# Reading an antibody's interface with a bacterial dehydratase

The target is 3-hydroxyacyl-[acyl-carrier-protein] dehydratase from Flavobacteriaceae.

Target sequence: MLTDFYQTERYQLHEGVLNATVKLNPQHDIFKGHFPNNPVMPGVCMLQIFKELSEQGLNKKLFIKECSNVKFMALINPETHSVLDIVIGISETEEGFKIKASATFDTITALKVSALLREQL

Starting antibody Fv, with its heavy (H:) and light (L:) chains each numbered sequentially: VH: QVQLVQSGAEVKKPGASVKVSCKAFGYTFTLYTIHWVRQAPGQGLEWVGWIIPLLDLKRYAQKFQGRVTMTRDTSISTAYMELSRLRSDDTAVYYCARQTYIGEFNFIDYWGQGTMVTVSS VL: DIQMTQSPSSVSASVGDRVTIACQASQSIDDDLNWYQQRPGKAPQLLIYKASSLHSGVPSRFSGSGSGTDFTLTINSLQPEDFATYYCQQNDDTYVTFGGGTKLEIK

This is the structural model for those sequences.
Amino acid sequence: MLTDFYQTERYQLHEGVLNATVKLNPQHDIFKGHFPNNPVMPGVCMLQIFKELSEQGLNKKLFIKECSNVKFMALINPETHSVLDIVIGISETEEGFKIKASATFDTITALKVSALLREQL
Amino acid sequence: QVQLVQSGAEVKKPGASVKVSCKAFGYTFTLYTIHWVRQAPGQGLEWVGWIIPLLDLKRYAQKFQGRVTMTRDTSISTAYMELSRLRSDDTAVYYCARQTYIGEFNFIDYWGQGTMVTVSS
Amino acid sequence: DIQMTQSPSSVSASVGDRVTIACQASQSIDDDLNWYQQRPGKAPQLLIYKASSLHSGVPSRFSGSGSGTDFTLTINSLQPEDFATYYCQQNDDTYVTFGGGTKLEIK
Repeated sequence: MLTDFYQTERYQLHEGVLNATVKLNPQHDIFKGHFPNNPVMPGVCMLQIFKELSEQGLNKKLFIKECSNVKFMALINPETHSVLDIVIGISETEEGFKIKASATFDTITALKVSALLREQL
Repeated sequence: QVQLVQSGAEVKKPGASVKVSCKAFGYTFTLYTIHWVRQAPGQGLEWVGWIIPLLDLKRYAQKFQGRVTMTRDTSISTAYMELSRLRSDDTAVYYCARQTYIGEFNFIDYWGQGTMVTVSS
Repeated sequence: DIQMTQSPSSVSASVGDRVTIACQASQSIDDDLNWYQQRPGKAPQLLIYKASSLHSGVPSRFSGSGSGTDFTLTINSLQPEDFATYYCQQNDDTYVTFGGGTKLEIK
């Protein structure tokens, strides 16, 4: 879990579509190390956020089994664009939960990913 | 200063297993993908797989599916690669290497010193 | 998997020469191609990322070009430290492939 990294400001899961708004903490130590004087949202942190939001909506502890179709389309600087709109389409299958997730700021889509999540027992 | 330090050389018999360690220094270990790449004597570079330590998310080259396991221990900033059912053509130097992200740009920026694994009958 | 083909497999050249190394992908990879230098007995080091961008600290005599399937690494005015093996590398969102390498030897 990413401690004090973001806050969820809006959250709705309806008919397998999760819509959330998260606000990044630009003062977080992750951004000091990634990168000094040039803060950039790490892609792996975005994947962790997608997982954590899905866990909340499904009320389950999950892990990412597979990740594919990762498209980074714009840099997220948390000092200038700290508010992200997140959409996650969730489908339950025999193999677990398939998700298609995106993060957007100011109508610019920054990241898209497809993943397979499974329940941790 | 970023550094990856690998475990020492190994000599193994065919059919055995080897586990190579890669300890990270000078950066936040969990945020960066670790690749494993091998190089047989006199040969080119061959990708074995990657692990994202934050997520424990992995991908292996098809050639190594079923024989390789990549793990990590985040408490000691260490990645591991275990290769089983060793054959003589697994003789190689095995490198761990860190991948970073600059937006959509992905590259490997730091390499370990390499670990020679010799498989002899 | 995307196959990466490098040519030539080796080249002999003198200090001060201009050398061009080619890399061809089996399908379009846009500009998602990196170049690495490996000196004898050492781990590889990044030279160029995203086809044409120089990594920090890399001398300007190195340049990269290309997109789609055909890529070129050029070294202008070779220096003694440039005699090494050069690898191209692509990665999609899942897999990584290296070219076979080009060994640059002193003539």

Every structure and binding outcome here comes from computational prediction, and none has been measured.

## CDR-H1, CDR-H2 and their neighbours

Would we regret ordering H:Leu57Arg? Probably, since predicted binding gets worse. In the parent sequence, meaning the best design so far, this CDR-H2 leucine rests against target Ile64 and Glu66 on a strand. Arginine might seem a natural partner for the glutamate, but the variant cannot be placed reliably on the target. The leucine's nonpolar contact is presumably worth more than a possible charge pair.

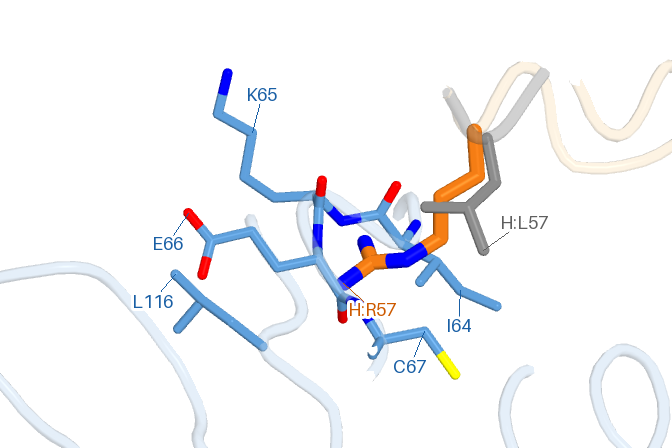
H:Leu57Arg is laid onto the parent's pose, with the old side chain gray, the new one orange and target residues, including Ile64 and Glu66, blue. These views use one predicted model apiece and draw its polar contacts as dashes; the discussion ignores those that don't recur across predictions.

How should H:Leu55Asn with L:Asp93Gln rank against the parent sequence? Below it, by prediction. H:Leu55 nestles among target Leu47, Gln48 and Ile64. L:Asp93, in CDR-L3, lies along target Ser68 to Val70 and hydrogen bonds to the backbone of Asn69 and Val70. No dependable binding arrangement emerges for the variant. Asparagine may be too polar for its patch, or glutamine too long to keep those bonds, and this round cannot separate the two.

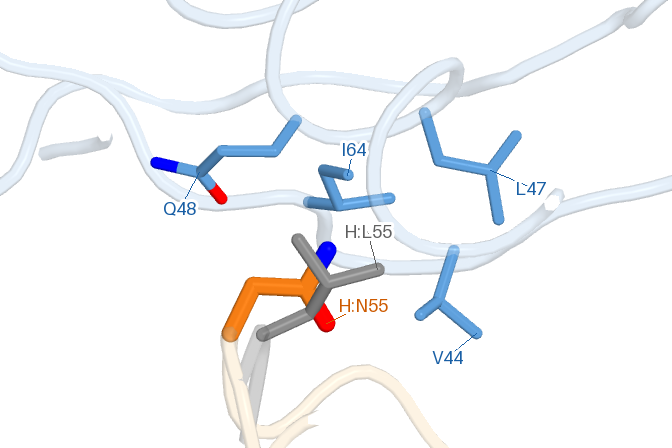
H:Leu55Asn is shown with target Val44, Leu47, Gln48 and Ile64.

Does binding drop with H:Leu31Asn and H:Thr100Asn? Yes, it is predicted to drop. H:Leu31 in CDR-H1 leans on target Val44, whereas H:Thr100 in CDR-H3 has no consistent partner on the target. The variant's placement is uncertain. We might suspect the loss of a hydrophobic contact with Val44, although the second mutation could also disturb its own loop.

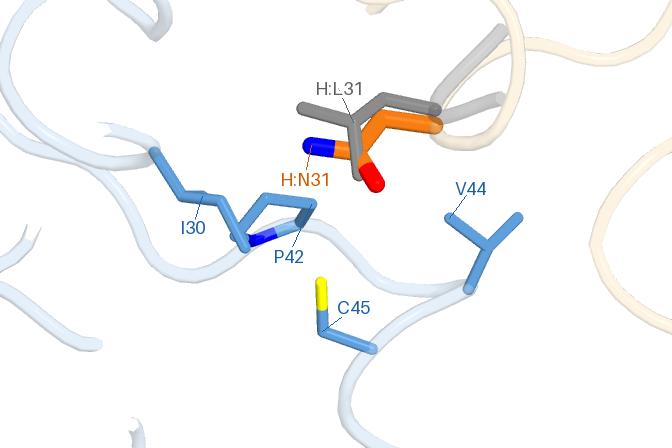
H:Leu31Asn is overlaid on the parent's pose near target Ile30, Pro42 and Val44.

Is H:Leu31Met bad news for binding? Yes, modelled binding suffers. Methionine is still hydrophobic, yet the complex no longer settles into a trustworthy arrangement. Perhaps target Val44 is better matched by leucine's compact, branched shape than by a longer, flexible chain.

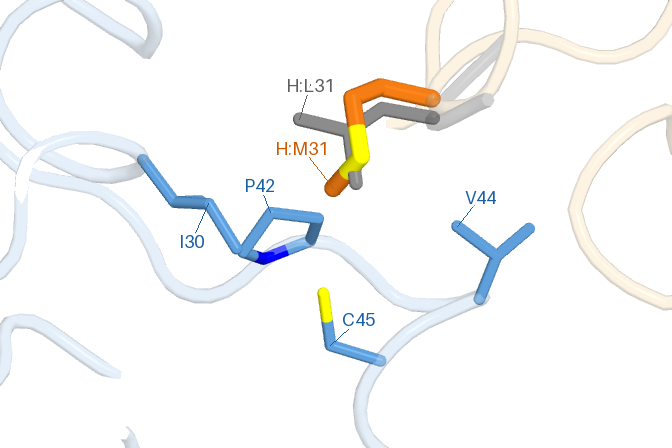
H:Leu31Met appears beside target Ile30, Pro42, Val44 and Cys45.

Is binding diminished with H:Leu31Arg? Yes, in the prediction it is. A long, charged side chain replaces the leucine beside target Val44, and the model is too uncertain to show new contacts. With asparagine, methionine and arginine all appearing in poorer variants, we can infer that both shape and nonpolar character matter here.

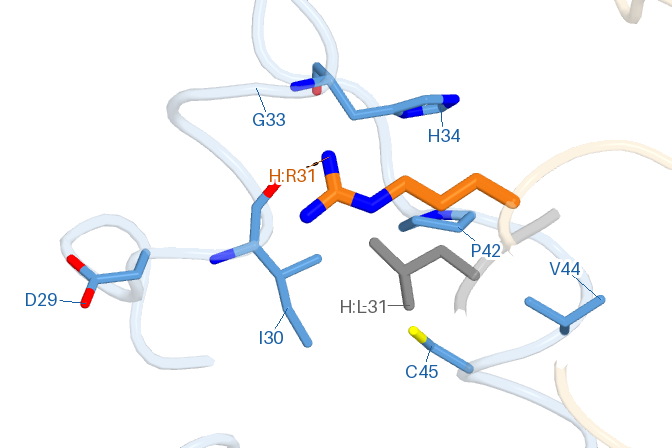
H:Leu31Arg is shown among target residues including Asp29, Ile30, His34 and Val44.

Weaker or stronger: the binder with H:Leu54Val? Weaker, as computed. The leucine reaches target Leu2 as well as Val44 and Cys45 on a helix. Valine is shorter and branches closer to the backbone, so it may fail to span that surface, though we have no reliable structure of the variant to check.

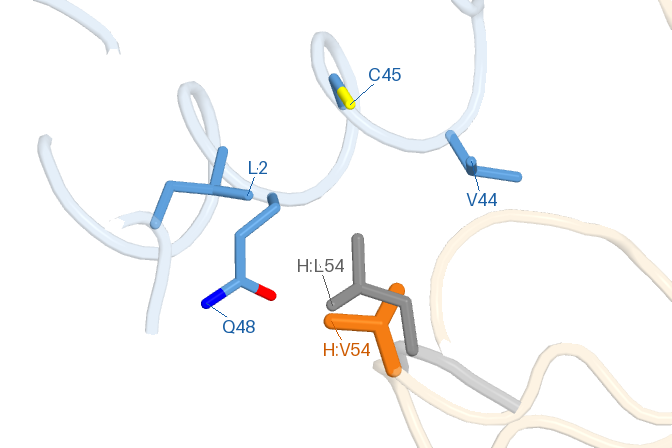
H:Leu54Val is drawn with target Leu2, Val44, Cys45 and Gln48.

Would H:Ile52Arg be an order to regret? Probably, as binding is expected to worsen. H:Ile52 is another hydrophobic neighbour of target Val44, and with arginine there the antibody finds no convincing position. Burying a bulky, charged group against valine is a likely cost. The starting design remains our parent sequence.

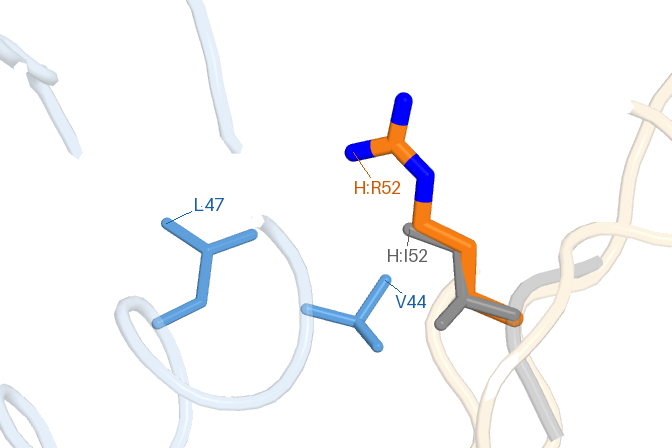
H:Ile52Arg is superimposed on the parent's pose beside target Val44 and Leu47.

## CDR-H3 and the surface around target Phe72

Where should H:Tyr101Phe rank against the parent sequence? Far above it in predicted binding. The tyrosine only grazes target Phe35 and Val44. Phenylalanine settles against Gly43, Val70 and Phe72, and its backbone hydrogen bonds to that of Gly43. Next door, H:Ile102 gains contacts with target His34, Phe35 and Val40.

The two rings differ only by a hydroxyl, a group that is costly to bury without a hydrogen-bonding partner. Removing it plausibly lets the ring enter a nonpolar site and draw the loop in with it. H:Phe101 is carried forward.

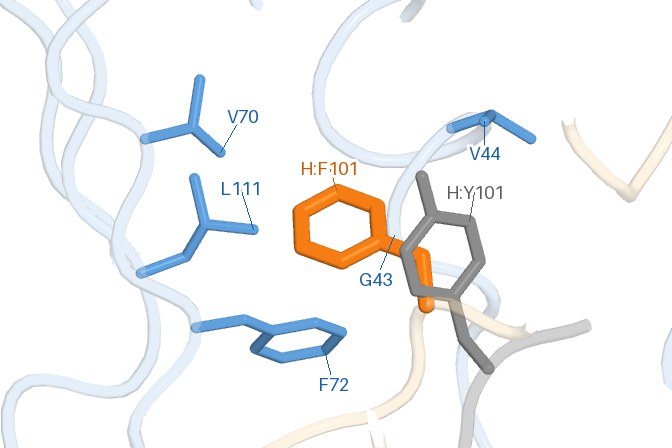
H:Tyr101Phe is shown with target Gly43, Val44, Val70 and Phe72.

Now judge H:Leu55Val together with H:Phe101Thr: does binding drop? Yes, the predicted drop is large. H:Val55 keeps the leucine's contacts with target Gln48 and Ile64 but misses Leu47. H:Thr101 makes no lasting contact, giving up both the ring's packing and the bond to Gly43. The previous round makes the lost ring a strong suspect, but either shortened side chain may contribute.

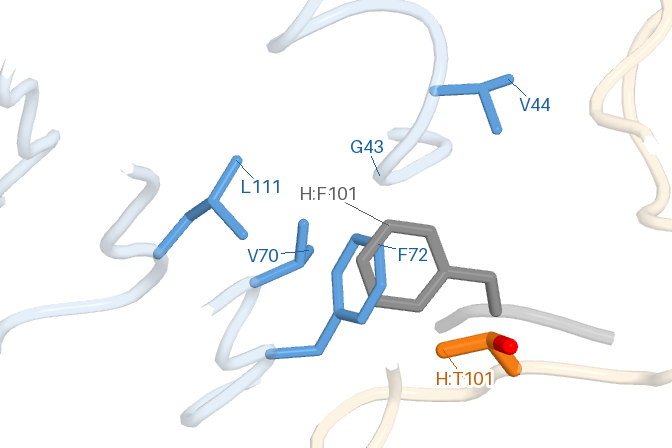
H:Phe101Thr is drawn near target Gly43, Val70 and Phe72.

Is the pair H:Ile102Ser and H:Glu104Tyr bad news? It is neutral news, with computed binding about the same. The isoleucine touches target His34, Phe35, Val40 and Leu75, while serine only brushes His34 and Leu75. The glutamate skims target Phe72 and Met73, while tyrosine lies against Ala74 and Leu75. H:Leu31 also picks up target Ile30. Gains may offset losses, but a tie cannot tell us what either mutation does alone. The pair is not kept.

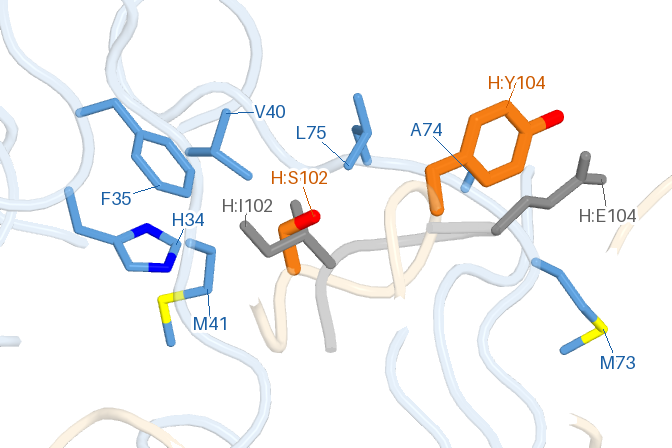
H:Ile102Ser and H:Glu104Tyr appear with target His34, Phe35, Val40, Ala74 and Leu75.

Does H:Gly103Phe diminish binding? Yes, according to the prediction. Glycine has only glancing contact with target Phe72, Ala74 and Leu75, and the new ring does press against Phe72 and Leu75. However, H:Phe101 loses target Val70, and H:Ile102 loses His34 and Val40. Glycine's small size and backbone freedom may be what lets its neighbours seat themselves, so a local gain has to be weighed across the whole loop.

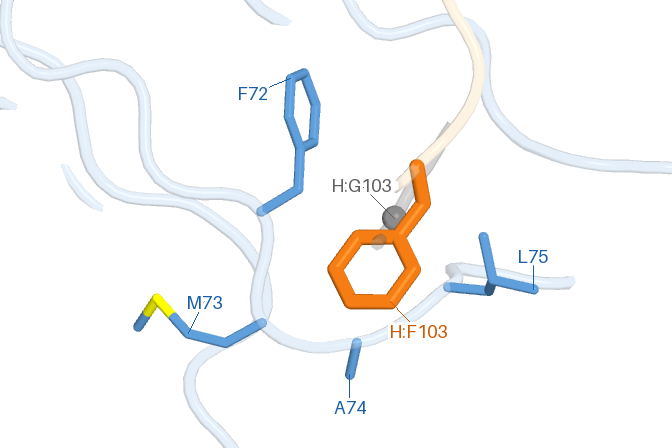
H:Gly103Phe is shown alongside the target loop from Phe72 to Leu75.

## CDR-H1 and CDR-L3

Is the binder weaker or stronger with H:Thr30Ile and L:Thr94Tyr? It is predicted to be stronger. The side chain at H:30 hardly reaches target Val44 before or after, and L:Tyr94 gives up the threonine's contact with target Ser68 without a stable replacement. Elsewhere, H:Leu31 gains target Ile30 and H:Leu54 regains Leu2, while H:Phe101 loses Val70 and H:Ile102 loses His34 and Val40. These mixed shifts do not explain the improvement, and neither mutation can take the credit alone. Both join H:Phe101 in the parent sequence.

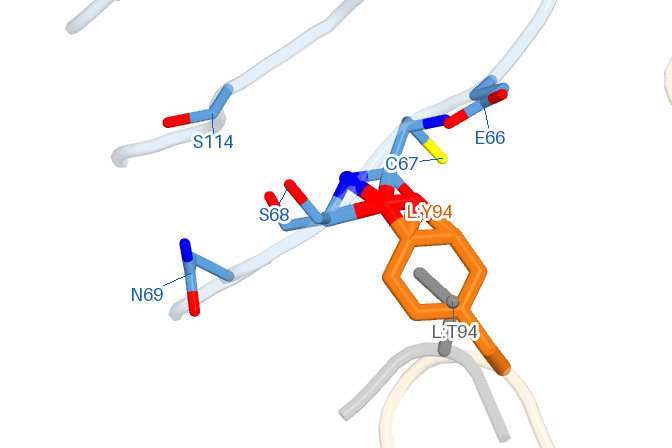
L:Thr94Tyr is drawn with target Glu66, Cys67, Ser68 and Asn69.

## The target surface from His34 to Cys45

Would we be sorry to have ordered H:Ile102Lys? Probably, because modelled binding worsens. The isoleucine rests on target Phe35, whereas lysine finds no regular partner. H:Leu31 also loses target Ile30, and H:Phe101 loses Phe72. A long, charged side chain may prefer solvent to this largely nonpolar site and unsettle the loop.

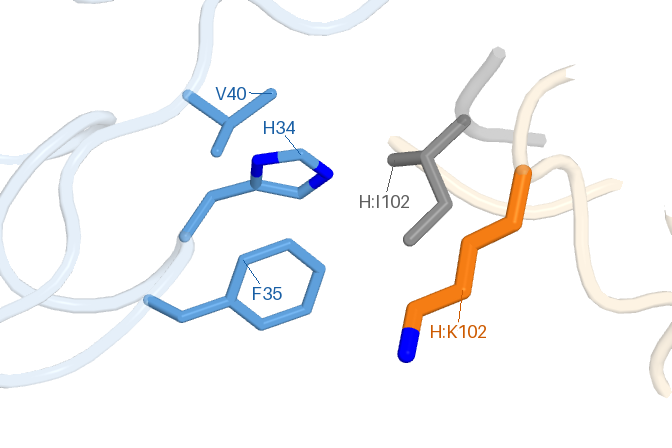
H:Ile102Lys appears beside target His34, Phe35 and Val40.

How does H:Leu54Gln rank against the parent sequence? Its predicted binding falls below the parent's. Leucine covers target Leu2, Val44 and Cys45, while glutamine meets Met1 and Val44, and H:Leu31 loses target Ile30. The decline comes even though H:Phe101 recovers its backbone bond to target Gly43 and H:Ile102 recovers His34 and Val40. Together with the valine result, this suggests that H:54 needs both leucine's reach and its nonpolar tip.

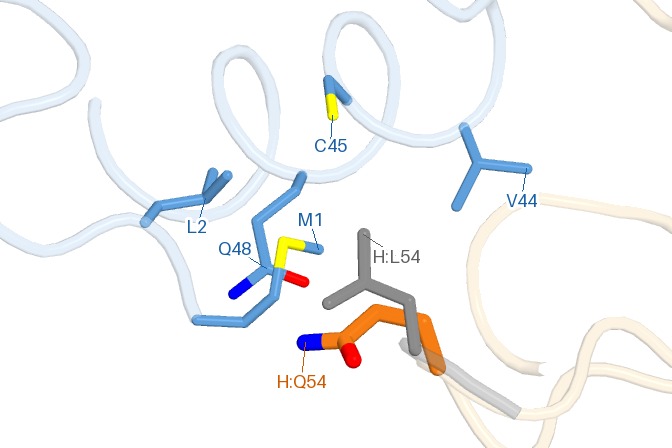
H:Leu54Gln is shown with target Met1, Leu2, Val44 and Cys45.

Judge H:Ile102Ser on its own: does binding drop? No, predicted binding climbs by a large margin, and the mutation is kept. In place of the isoleucine's contact with target Phe35, serine hydrogen bonds to the backbone of Met41. H:Tyr32 now takes up Phe35, and H:Phe101 regains both its bond to Gly43 and its contact with Val70. A small polar residue apparently fits close to the target backbone, where isoleucine offers no side-chain hydrogen bond and lysine may be too long.

Why did the same serine give only a tie earlier? It then came with H:Glu104Tyr, in a parent lacking H:Ile30 and L:Tyr94, and it showed no bond to Met41. Any of those sequence differences could matter.

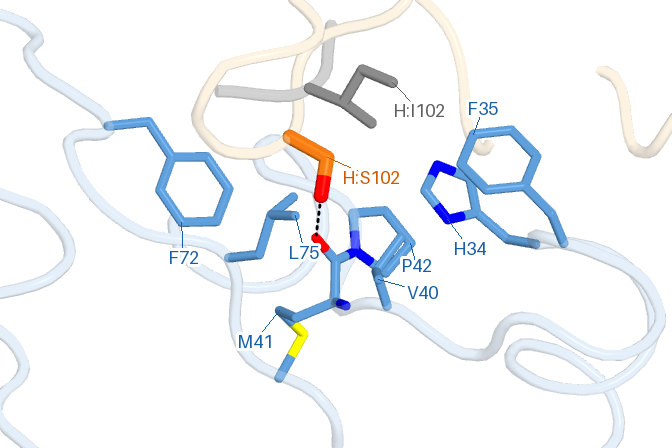
H:Ile102Ser is drawn with target His34, Phe35, Val40 and Met41.

## The whole interface

The best design of the series carries H:Thr30Ile, H:Tyr101Phe, H:Ile102Ser and L:Thr94Tyr. Its predicted binding is far better than the start's, and its interface is modelled with confidence.

Final sequence: VH: QVQLVQSGAEVKKPGASVKVSCKAFGYTFILYTIHWVRQAPGQGLEWVGWIIPLLDLKRYAQKFQGRVTMTRDTSISTAYMELSRLRSDDTAVYYCARQTFSGEFNFIDYWGQGTMVTVSS VL: DIQMTQSPSSVSASVGDRVTIACQASQSIDDDLNWYQQRPGKAPQLLIYKASSLHSGVPSRFSGSGSGTDFTLTINSLQPEDFATYYCQQNDDYYVTFGGGTKLEIK

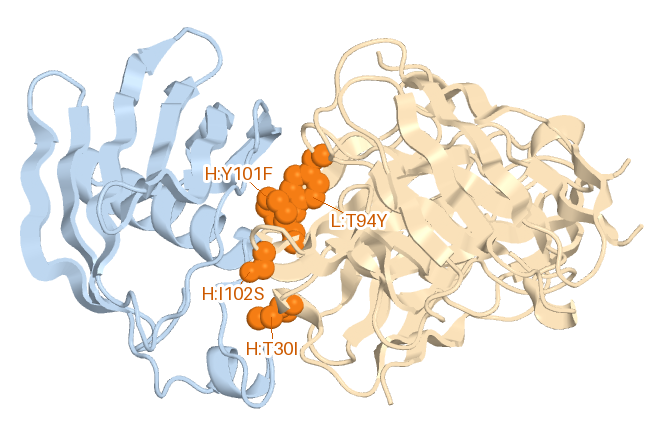
The whole final complex has the target in pale blue, the binder in pale orange and the side chains that differ from the start as orange spheres.

So what does this target want from a binder? The predictions favor branched hydrophobic side chains around its Val44 helix and the nearby strand. H:Leu31 meets target Ile30, H:Ile52 and H:Leu54 share Val44, H:Leu55 spans Leu47, Gln48 and Ile64, and H:Leu57 covers Ile64 and Glu66.

In CDR-H3 they favor phenylalanine at H:101 against target Gly43, Val70 and Phe72, followed by a small hydrogen-bonding serine at H:102 and glycine at H:103. Other aromatic residues add to the packing, with H:Tyr32 on target His34 and Phe35, H:Phe105 on Leu75 and, in the final model, L:Tyr94 on Val70.

The polar contacts mostly address the target's backbone: H:Phe101 bonds to Gly43, H:Ser102 to Met41, H:Arg59 to Cys67, and L:Asp93 to Asn69 and Val70. L:Asp92 adds a salt bridge to target Lys71, although, like H:Tyr32, H:Arg59 and H:Phe105, it is never varied here.

The predictions argue against arginine at H:31, H:52 or H:57, lysine at H:102, a polar side chain at H:54, tyrosine's hydroxyl at H:101 and a bulky ring at H:103. Even methionine at H:31 and valine at H:54 fare worse than leucine, so a hydrophobic side chain appears to need the matching length and shape as well.